Designing an antibody against a Weissella XRE family regulator

How does an antibody grip a helical surface where acidic side chains lie among leucines and aromatic rings? Charged groups need partners to repay the water they shed, while nonpolar groups need a close fit. This site, on an XRE family transcriptional regulator from Weissella, poses both problems at once. All structures and outcomes here are computed, and none has been measured.

Target: MTSDVKNIKHLMIDANVNQVGIAKQFGWSSGYVSRLVRGAELGPASETNKELVIEWLEFKASKEVM

Starting antibody Fv: VH: EVQLQQSGPELVKPGASVKMSCKASGYTFTAYGIHWVKQKPGQGLEWIGFIRARRDGTKYNEKFKGKATLTSDKSSSTAYMELSSLTSKDSAVYYCARRNRFDEGNTYWGQGTTLTVSS VL: DVLMTQTPLSLPVSLGDQASISCRSSQSLVYNNVYNYLEWYLQKPGQSPKLLIYKISNRASGVPDRFSGSGSGTDFTLKISRVEAEDLGVYYCFQLLGGLGTFGGGTKLEIK

Predicted starting complex, target first:
């Protein structure tokens, strides 16, 4: 099941944010972020963190103006 | 000014379906999720689910799967909720609310839509 | 699913009293120290709910400083230092762990 993973990848493009940007925003390691974005991080903690990333990226994408 | 304007009251018969709307204005529609909440008369708040307008992502309270369907229309900045196979247990006020926790302190609610399912 | 248990169900007070409302979750909500998921809402009679507190302890815009939130893990508290008439209504806690929301059962703040 990867619908959130596909959503995060599209949102990163829309928000002009890479994995380093996510790691910096949330204080996570690059390895953790890589696993989260790829859907390799499992369990309820990863679901919570994916929702945070999606919500943050949606806000960031809304601020991408000229 | 941020506004969520919900559609008017509905009086429907059991077994029917209803589709209510939540029209957003004053902000970037795709930056916020729209949450839907049920409140039966004299009772507490019950979370139904949310929709993310940018990519149409949804999540539902398991209790409402098969009952509620959430959609949105980005071009009109409107979120919709359809309730199917109505019974008297569906009579309630239904609220929409927008939120994004990274826009701190800025959760806004619609005025509510009253649904009455009469026998 | 995360259960949210609010106590008390009804809290009769005199104006000027301190009020304390408790919310307990069935799972820890302080998973990410930066982005806690607990919110408090007030619904006055005949009105839509209004956000009071986000991220456990942060007051929303326009909320007086007599409102304070605290807690961690599974136990959270909303305090009102001096209850005023405009504070009467029903208070709800809310969480969104894993993208699945749950309200507490509500606490009615009312005059003795």
């Amino acid at each position: 099941m990867t619908s959130d993973v596909k959503n995060i990848k599209h949102l990163m493009i829309d928000a002009n944010v890479n994995q380093v940007g996510i790691a910096k925003q949330f204080g996570w390691s690059s390895g953790y972020v890589s696993r989260l974005v790829r859907g390799a991080e499992l369990g309820p903690a990863s679901e919570t963190n994916k929702e945070l990333v999606i919500e943050w990226l949606e806000f960031k994408a809304s601020k991408e103006v000229m | 000014e941020v506004q969520l304007q919900q559609s008017g009251p509905e009086l429907v018969k059991p077994g029917a379906s209803v589709k209510m709307s939540c029209k957003a204005s004053g902000y970037t529609f795709t930056a916020y999720g729209i949450h839907w909440v049920k409140q039966k008369p004299g009772q507490g708040l019950e979370w139904i689910g949310f929709i993310r307008a940018r990519r149409d992502g949804t999540k539902y309270n398991e209790k409402f799967k098969g009952k509620a369907t959430l959609t949105s229309d980005k071009s009109s900045s409107t979120a919709y909720m359809e309730l199917s196979s109505l019974t008297s247990k569906d009579s309630a006020v239904y609220y929409c609310a927008r939120r994004n926790r990274f826009d701190e302190g800025n959760t806004y609610w619609g005025q509510g839509t009253t649904l009455t399912v009469s026998s | 699913d995360v259960l949210m248990t609010q106590t008390p169900l009804s809290l009769p007070v005199s104006l000027g009293d301190q009020a304390s409302i408790s919310c307990r979750s069935s799972q820890s909500l302080v998973y990410n120290n930066v982005y806690n998921y607990l919110e408090w809402y007030l619904q006055k009679p005949g009105q839509s709910p209004k956000l009071l507190i986000y991220k456990i302890s942060n007051r929303a815009s326009g909320v007086p400083d007599r409102f304070s939130g605290s807690g961690s893990g599974t136990d959270f508290t909303l305090k009102i230092s001096r209850v005023e008439a405009e504070d009467l209504g029903v208070y709800y806690c809310f969480q969104l762990l894993g993208g699945l929301g749950t309200f507490g059962g509500g606490t009615k703040l009312e005059i003795k």

Antibody residues are marked HC (heavy chain) or LC (light chain), with sequential numbering along each chain; unmarked residues belong to the target. Each mutant is compared with the parent, meaning the best design so far.

1. Consider glycine in place of HC Arg52, with phenylalanine in place of LC Tyr35. Does this raise, lower or preserve binding? Prediction: it lowers it sharply. In the parent, HC Arg52 in CDR-H2 forms salt bridges with Glu51 and Glu58 and rests against Ile54, while LC Tyr35 in CDR-L1 hydrogen-bonds to Gln25. The mutant cannot be placed reliably on the target. Losing the charge, the hydroxyl or both could be responsible.

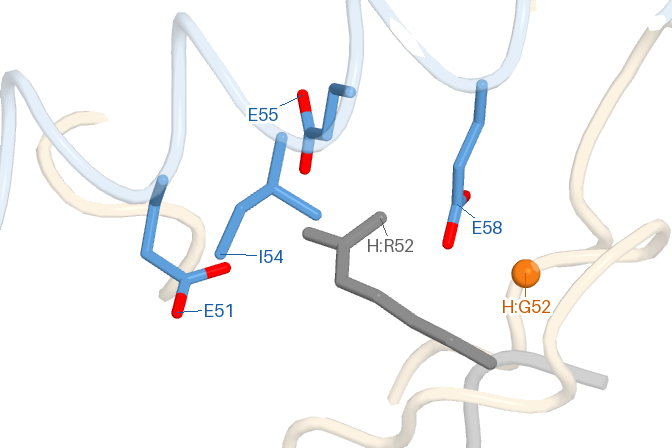
Glycine in place of HC Arg52 near target Glu51, Ile54 and Glu58, with the old side chain gray, the new one orange and target residues blue. These views use one predicted model apiece and draw its polar contacts as dashes; only those that persist from model to model count as bonds in the text.

2. Gain, loss or no change from tryptophan in place of HC Arg52 and aspartate in place of LC Asn32? Prediction: a large loss. No dependable binding geometry emerges. Tryptophan offers bulk but cannot pair with the glutamates as arginine does. LC Asn32 only grazes Phe26, Trp28, Asn49 and Leu52, though a charge beside this largely nonpolar patch may also be costly.

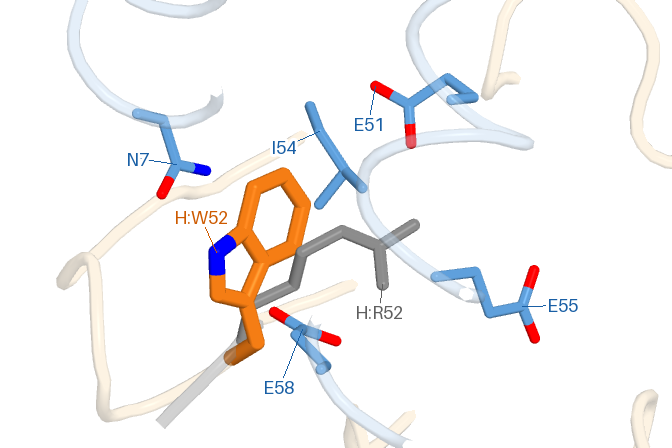
Tryptophan in place of HC Arg52, overlaid on the parent's pose near target Glu51, Glu55 and Glu58.

3. Do tyrosine in place of HC Phe50 and tryptophan in place of LC Tyr31 improve or worsen binding? Prediction: neither; the pair looks neutral. HC Phe50 hardly reaches Glu51, whereas tyrosine hydrogen-bonds to it. The larger LC ring keeps Ala45 and trades Asn49 for Thr48. The extra hydrogen bond brings no evident net benefit, and the parent stays.

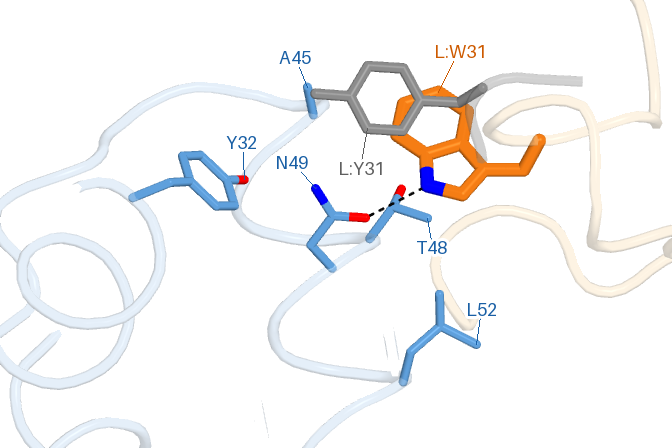
Tryptophan in place of LC Tyr31, near target Ala45, Thr48 and Asn49.

4. With tyrosine in place of HC Asn100 and glycine in place of HC Asp103, does the mutant hold the target as well as before? Prediction: no, far less well. In the parent's CDR-H3, HC Asn100 hydrogen-bonds to the Glu55 backbone and HC Asp103 lies against Phe59. The mutant's position is uncertain, perhaps because the ring crowds the helix or glycine loosens the loop.

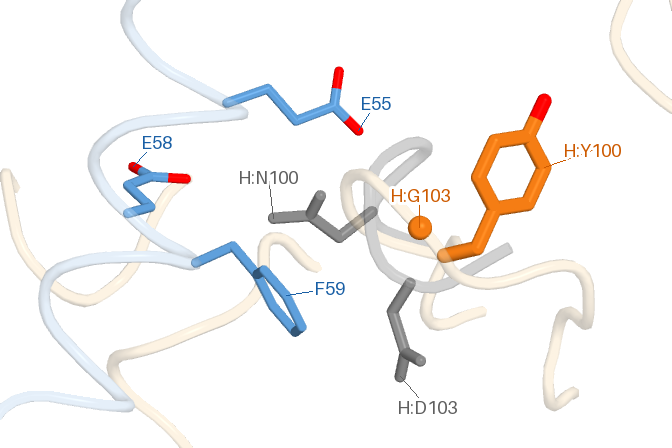
Tyrosine in place of HC Asn100 and glycine in place of HC Asp103, overlaid on the parent's pose near target Glu55, Glu58 and Phe59.

5. How would leucine in place of HC Arg99 and asparagine in place of LC Gly99 change the interaction? Prediction: they would weaken it. The original residues only brush Glu55 and Glu51, respectively, so direct contacts explain little. The mutant has no trustworthy pose, which might reflect lost positive charge or altered CDR3 loop shapes.

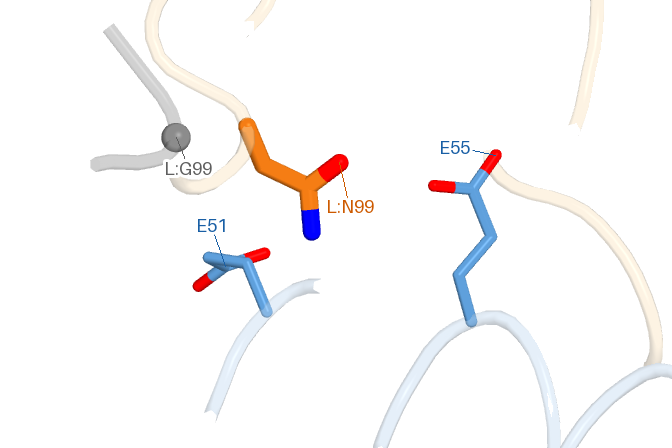
Asparagine in place of LC Gly99, overlaid on the parent's pose near target Glu51 and Glu55.

6. Do arginine in place of HC Phe102 and aspartate in place of LC Gly98 damage the interface? Prediction: yes, binding likely suffers badly. HC Phe102 nestles among Phe26, Leu52, Glu55, Trp56 and Phe59, and the LC Gly98 backbone hydrogen-bonds to Thr48. The mutant finds no convincing placement. Burying a charge in that mostly hydrophobic patch is a plausible cause, though the aspartate may contribute.

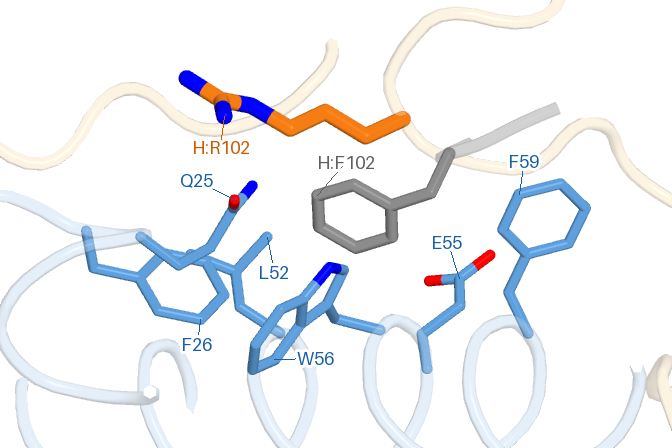
Arginine in place of HC Phe102, overlaid on the parent's pose near target Phe26, Leu52, Trp56 and Phe59.

7. Consider leucine in place of LC Tyr31 and proline in place of LC Leu100. Is binding raised, lowered or preserved? Prediction: raised. The tyrosine's packing on Ala45 and Asn49 disappears, and neither new residue makes lasting contact. HC Arg55 gains a hydrogen bond to Asn7 but loses its Asp14 salt bridge, and LC Gly98 loses its bond to Thr48. These contacts do not explain the gain; proline may steady CDR-L3. This mutant becomes the parent.

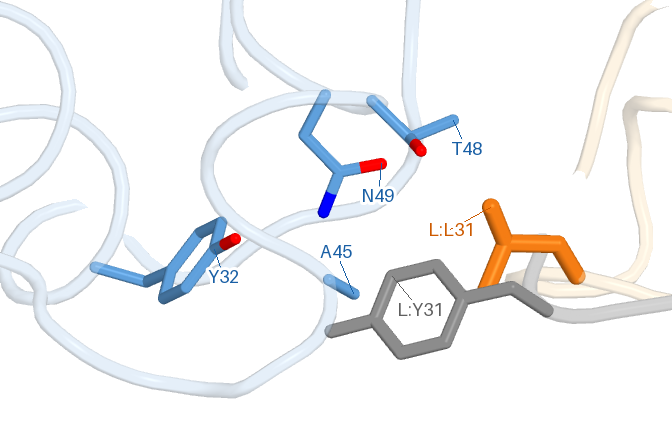
Leucine in place of LC Tyr31, near target Ala45, Thr48 and Asn49.

8. Gain, loss or no change from lysine in place of HC Arg52 and serine in place of LC Asn32? Prediction: a loss. In this parent, HC Arg52 both packs against and forms salt bridges with Glu55 and Glu58. Lysine keeps the bridges but not the packing, suggesting that arginine's broad, flat tip matters alongside its charge. However, the serine, which skims Trp28 and Asn49, may share the cost, and LC Tyr35 loses contact with Leu52.

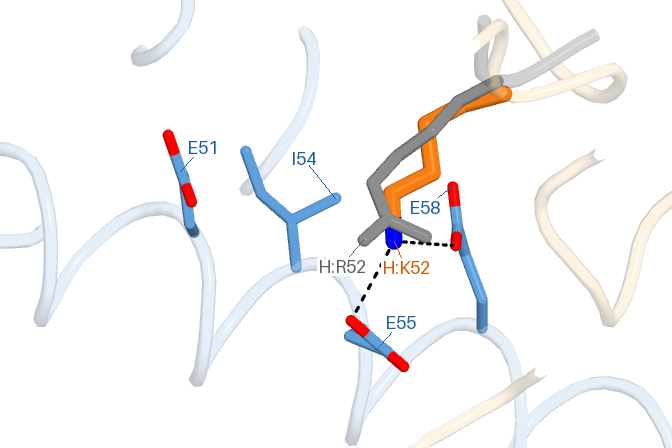
Lysine in place of HC Arg52, near target Glu55 and Glu58.

9. Do tyrosine in place of HC Arg54 and glycine in place of HC Asp56 improve or worsen binding? Prediction: they improve it. The arginine touches Leu11 and forms a salt bridge with Asp14. Tyrosine hydrogen-bonds to Asp14 and spreads across Leu11, Glu58 and Ala61. HC Thr30 gains hydrogen bonds to Ser62, although HC Asn100 loses its backbone bond and HC Phe102 leaves Phe59. The ring's wider fit may help, as may removing an acid that makes no steady contact. Both mutations are carried forward.

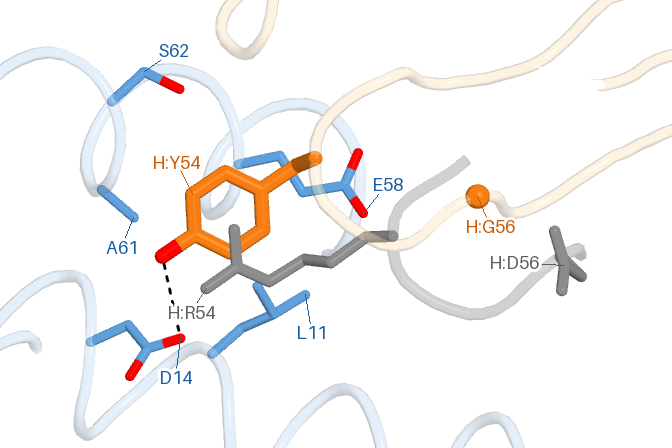
Tyrosine in place of HC Arg54 and glycine in place of HC Asp56, near target Leu11, Asp14, Glu58 and Ala61.

10. With proline in place of both HC Ala53 and HC Glu104, does the mutant hold on as well as before? Prediction: yes, and even better. Neither position touches the target steadily, before or after, so contacts offer no explanation. The prolines may stiffen CDR-H2 and CDR-H3, and losing a glutamate may ease repulsion from the acidic site. This mutant is the new parent.

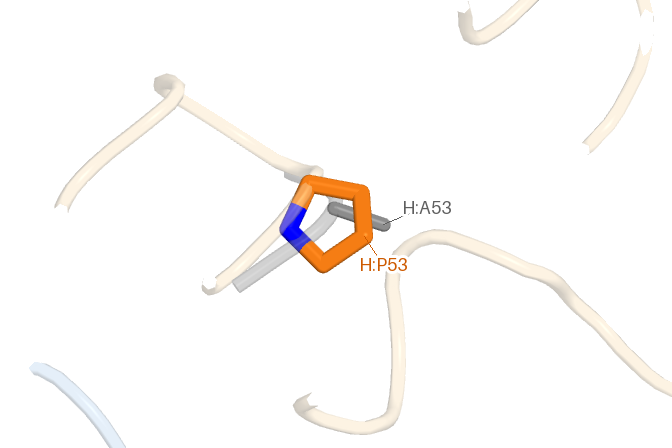
Proline in place of HC Ala53, with no target residue close enough to draw.

11. How would serine in place of HC Ala31 and aspartate in place of HC Arg55 change the interaction? Prediction: they would weaken it greatly. Aspartate keeps arginine's hydrogen bond to Asn7 but gives up His10 and Leu11, and its charge comes close to Asp4, where repulsion is likely. In CDR-H1, serine bonds to the Glu58 backbone but lacks alanine's packing on Phe59, and HC Thr30 loses its bonds to Ser62. Either mutation could be costly.

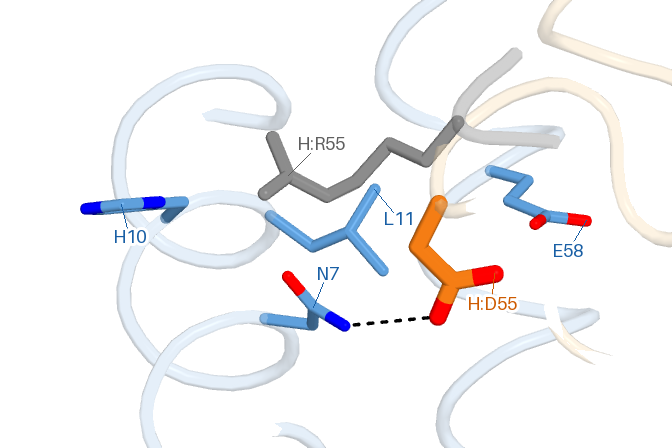
Aspartate in place of HC Arg55, near target Asn7, His10 and Leu11.

12. Do lysine in place of HC Tyr54 and valine in place of HC Phe102 damage the interface? Prediction: yes, binding likely suffers. Lysine retains Leu11 and Glu58 but loses Asp14 and Ala61. Valine touches Trp56 and Phe59 without reaching Phe26, Leu52 or Glu55. Both replacements cover less of the target than the rings do, which probably accounts for the decline.

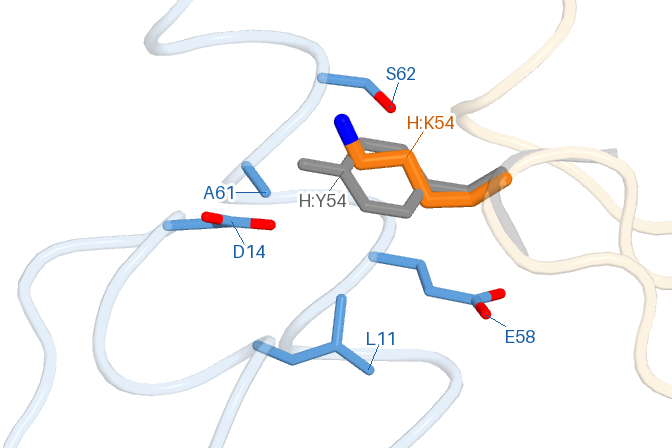
Lysine in place of HC Tyr54, near target Leu11, Asp14, Glu58 and Ala61.

13. Consider tryptophan in place of HC Tyr54 and serine in place of LC Val34. Is binding raised, lowered or preserved? Prediction: lowered. Tryptophan still hydrogen-bonds to Asp14, but leaves Leu11 and extends to Ser62 and Val65. Serine abandons the valine's contacts with Phe26, Trp28 and Leu52. That lost hydrophobic packing may matter as much as the change of ring.

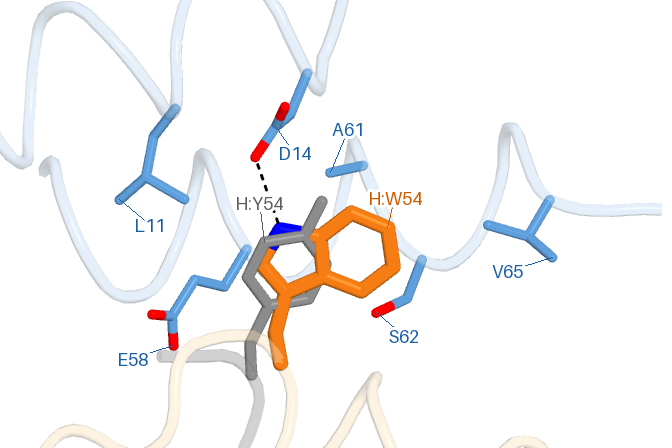
Tryptophan in place of HC Tyr54, near target Leu11, Asp14, Ser62 and Val65.

14. Gain, loss or no change from alanine in place of HC Tyr54 and asparagine in place of HC Arg101? Prediction: a loss. Of the tyrosine's partners, alanine keeps only Glu58. Asparagine preserves the backbone bond to Glu55, but swaps arginine's salt bridge for a neutral hydrogen bond and no longer touches Leu52. Both side chains seem too short, and LC Val34 also slips off Trp28 and Leu52.

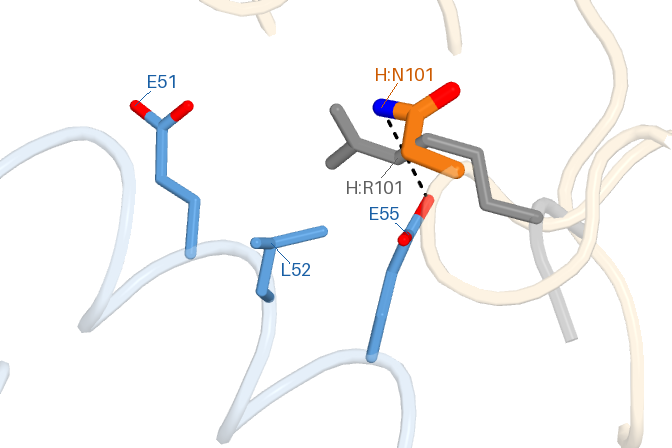
Asparagine in place of HC Arg101, near target Leu52 and Glu55.

15. Do proline in place of HC Arg101 and isoleucine in place of HC Asp103 improve or worsen binding? Prediction: they worsen it greatly. Isoleucine rests on Phe59 as aspartate does. Proline still touches Glu55 but, having neither charge nor backbone NH, loses the salt bridge and the hydrogen bond, along with the Leu52 contact. It is the likelier cause, though the two are not tested separately.

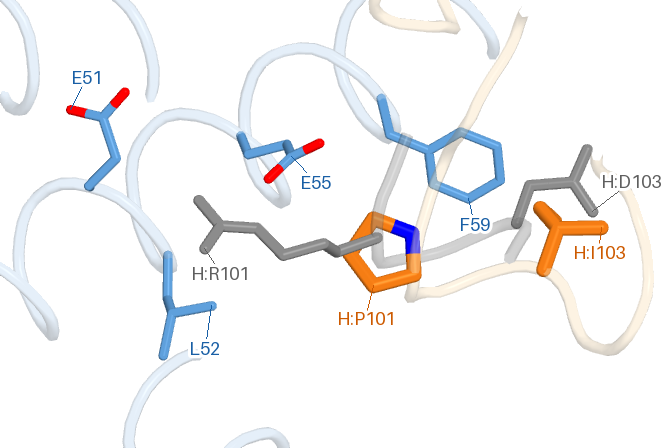
Proline in place of HC Arg101 and isoleucine in place of HC Asp103, near target Leu52, Glu55 and Phe59.

The best design is mutant 10, which carries HC Pro53, Tyr54, Gly56 and Pro104 with LC Leu31 and Pro100. It is predicted to bind far better than the starting antibody, and its interface is modelled with confidence.

Final design: VH: EVQLQQSGPELVKPGASVKMSCKASGYTFTAYGIHWVKQKPGQGLEWIGFIRPYRGGTKYNEKFKGKATLTSDKSSSTAYMELSSLTSKDSAVYYCARRNRFDPGNTYWGQGTTLTVSS VL: DVLMTQTPLSLPVSLGDQASISCRSSQSLVLNNVYNYLEWYLQKPGQSPKLLIYKISNRASGVPDRFSGSGSGTDFTLKISRVEAEDLGVYYCFQLLGGPGTFGGGTKLEIK

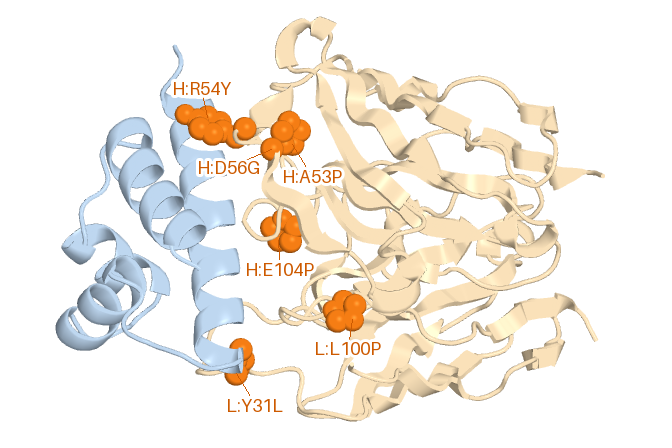
The final complex, with the target pale blue, the antibody pale orange and side chains that differ from the start as orange spheres.

What does this target want? Because the mutations come in pairs, single-position preferences are inferences. The predictions favor positive charge facing the acidic helix: HC Arg52 at Glu58, HC Arg101 at Glu55 and the untested HC Lys59 at Glu51. They favor hydrophobic side chains around Phe26 and Leu52, with HC Phe102 reaching Trp56 and LC Val34 reaching Trp28. HC Tyr54 suits the mixed surface at Leu11 and Asp14, HC Arg55 covers Asn7 and His10, and small HC Thr30 and Ala31 meet Ser62. Proline appears welcome at the noncontacting positions tried.

The predictions argue against replacing those arginines, bringing an acid near Asp4, putting charged or small side chains on the hydrophobic patch, and using proline where the backbone donates a hydrogen bond.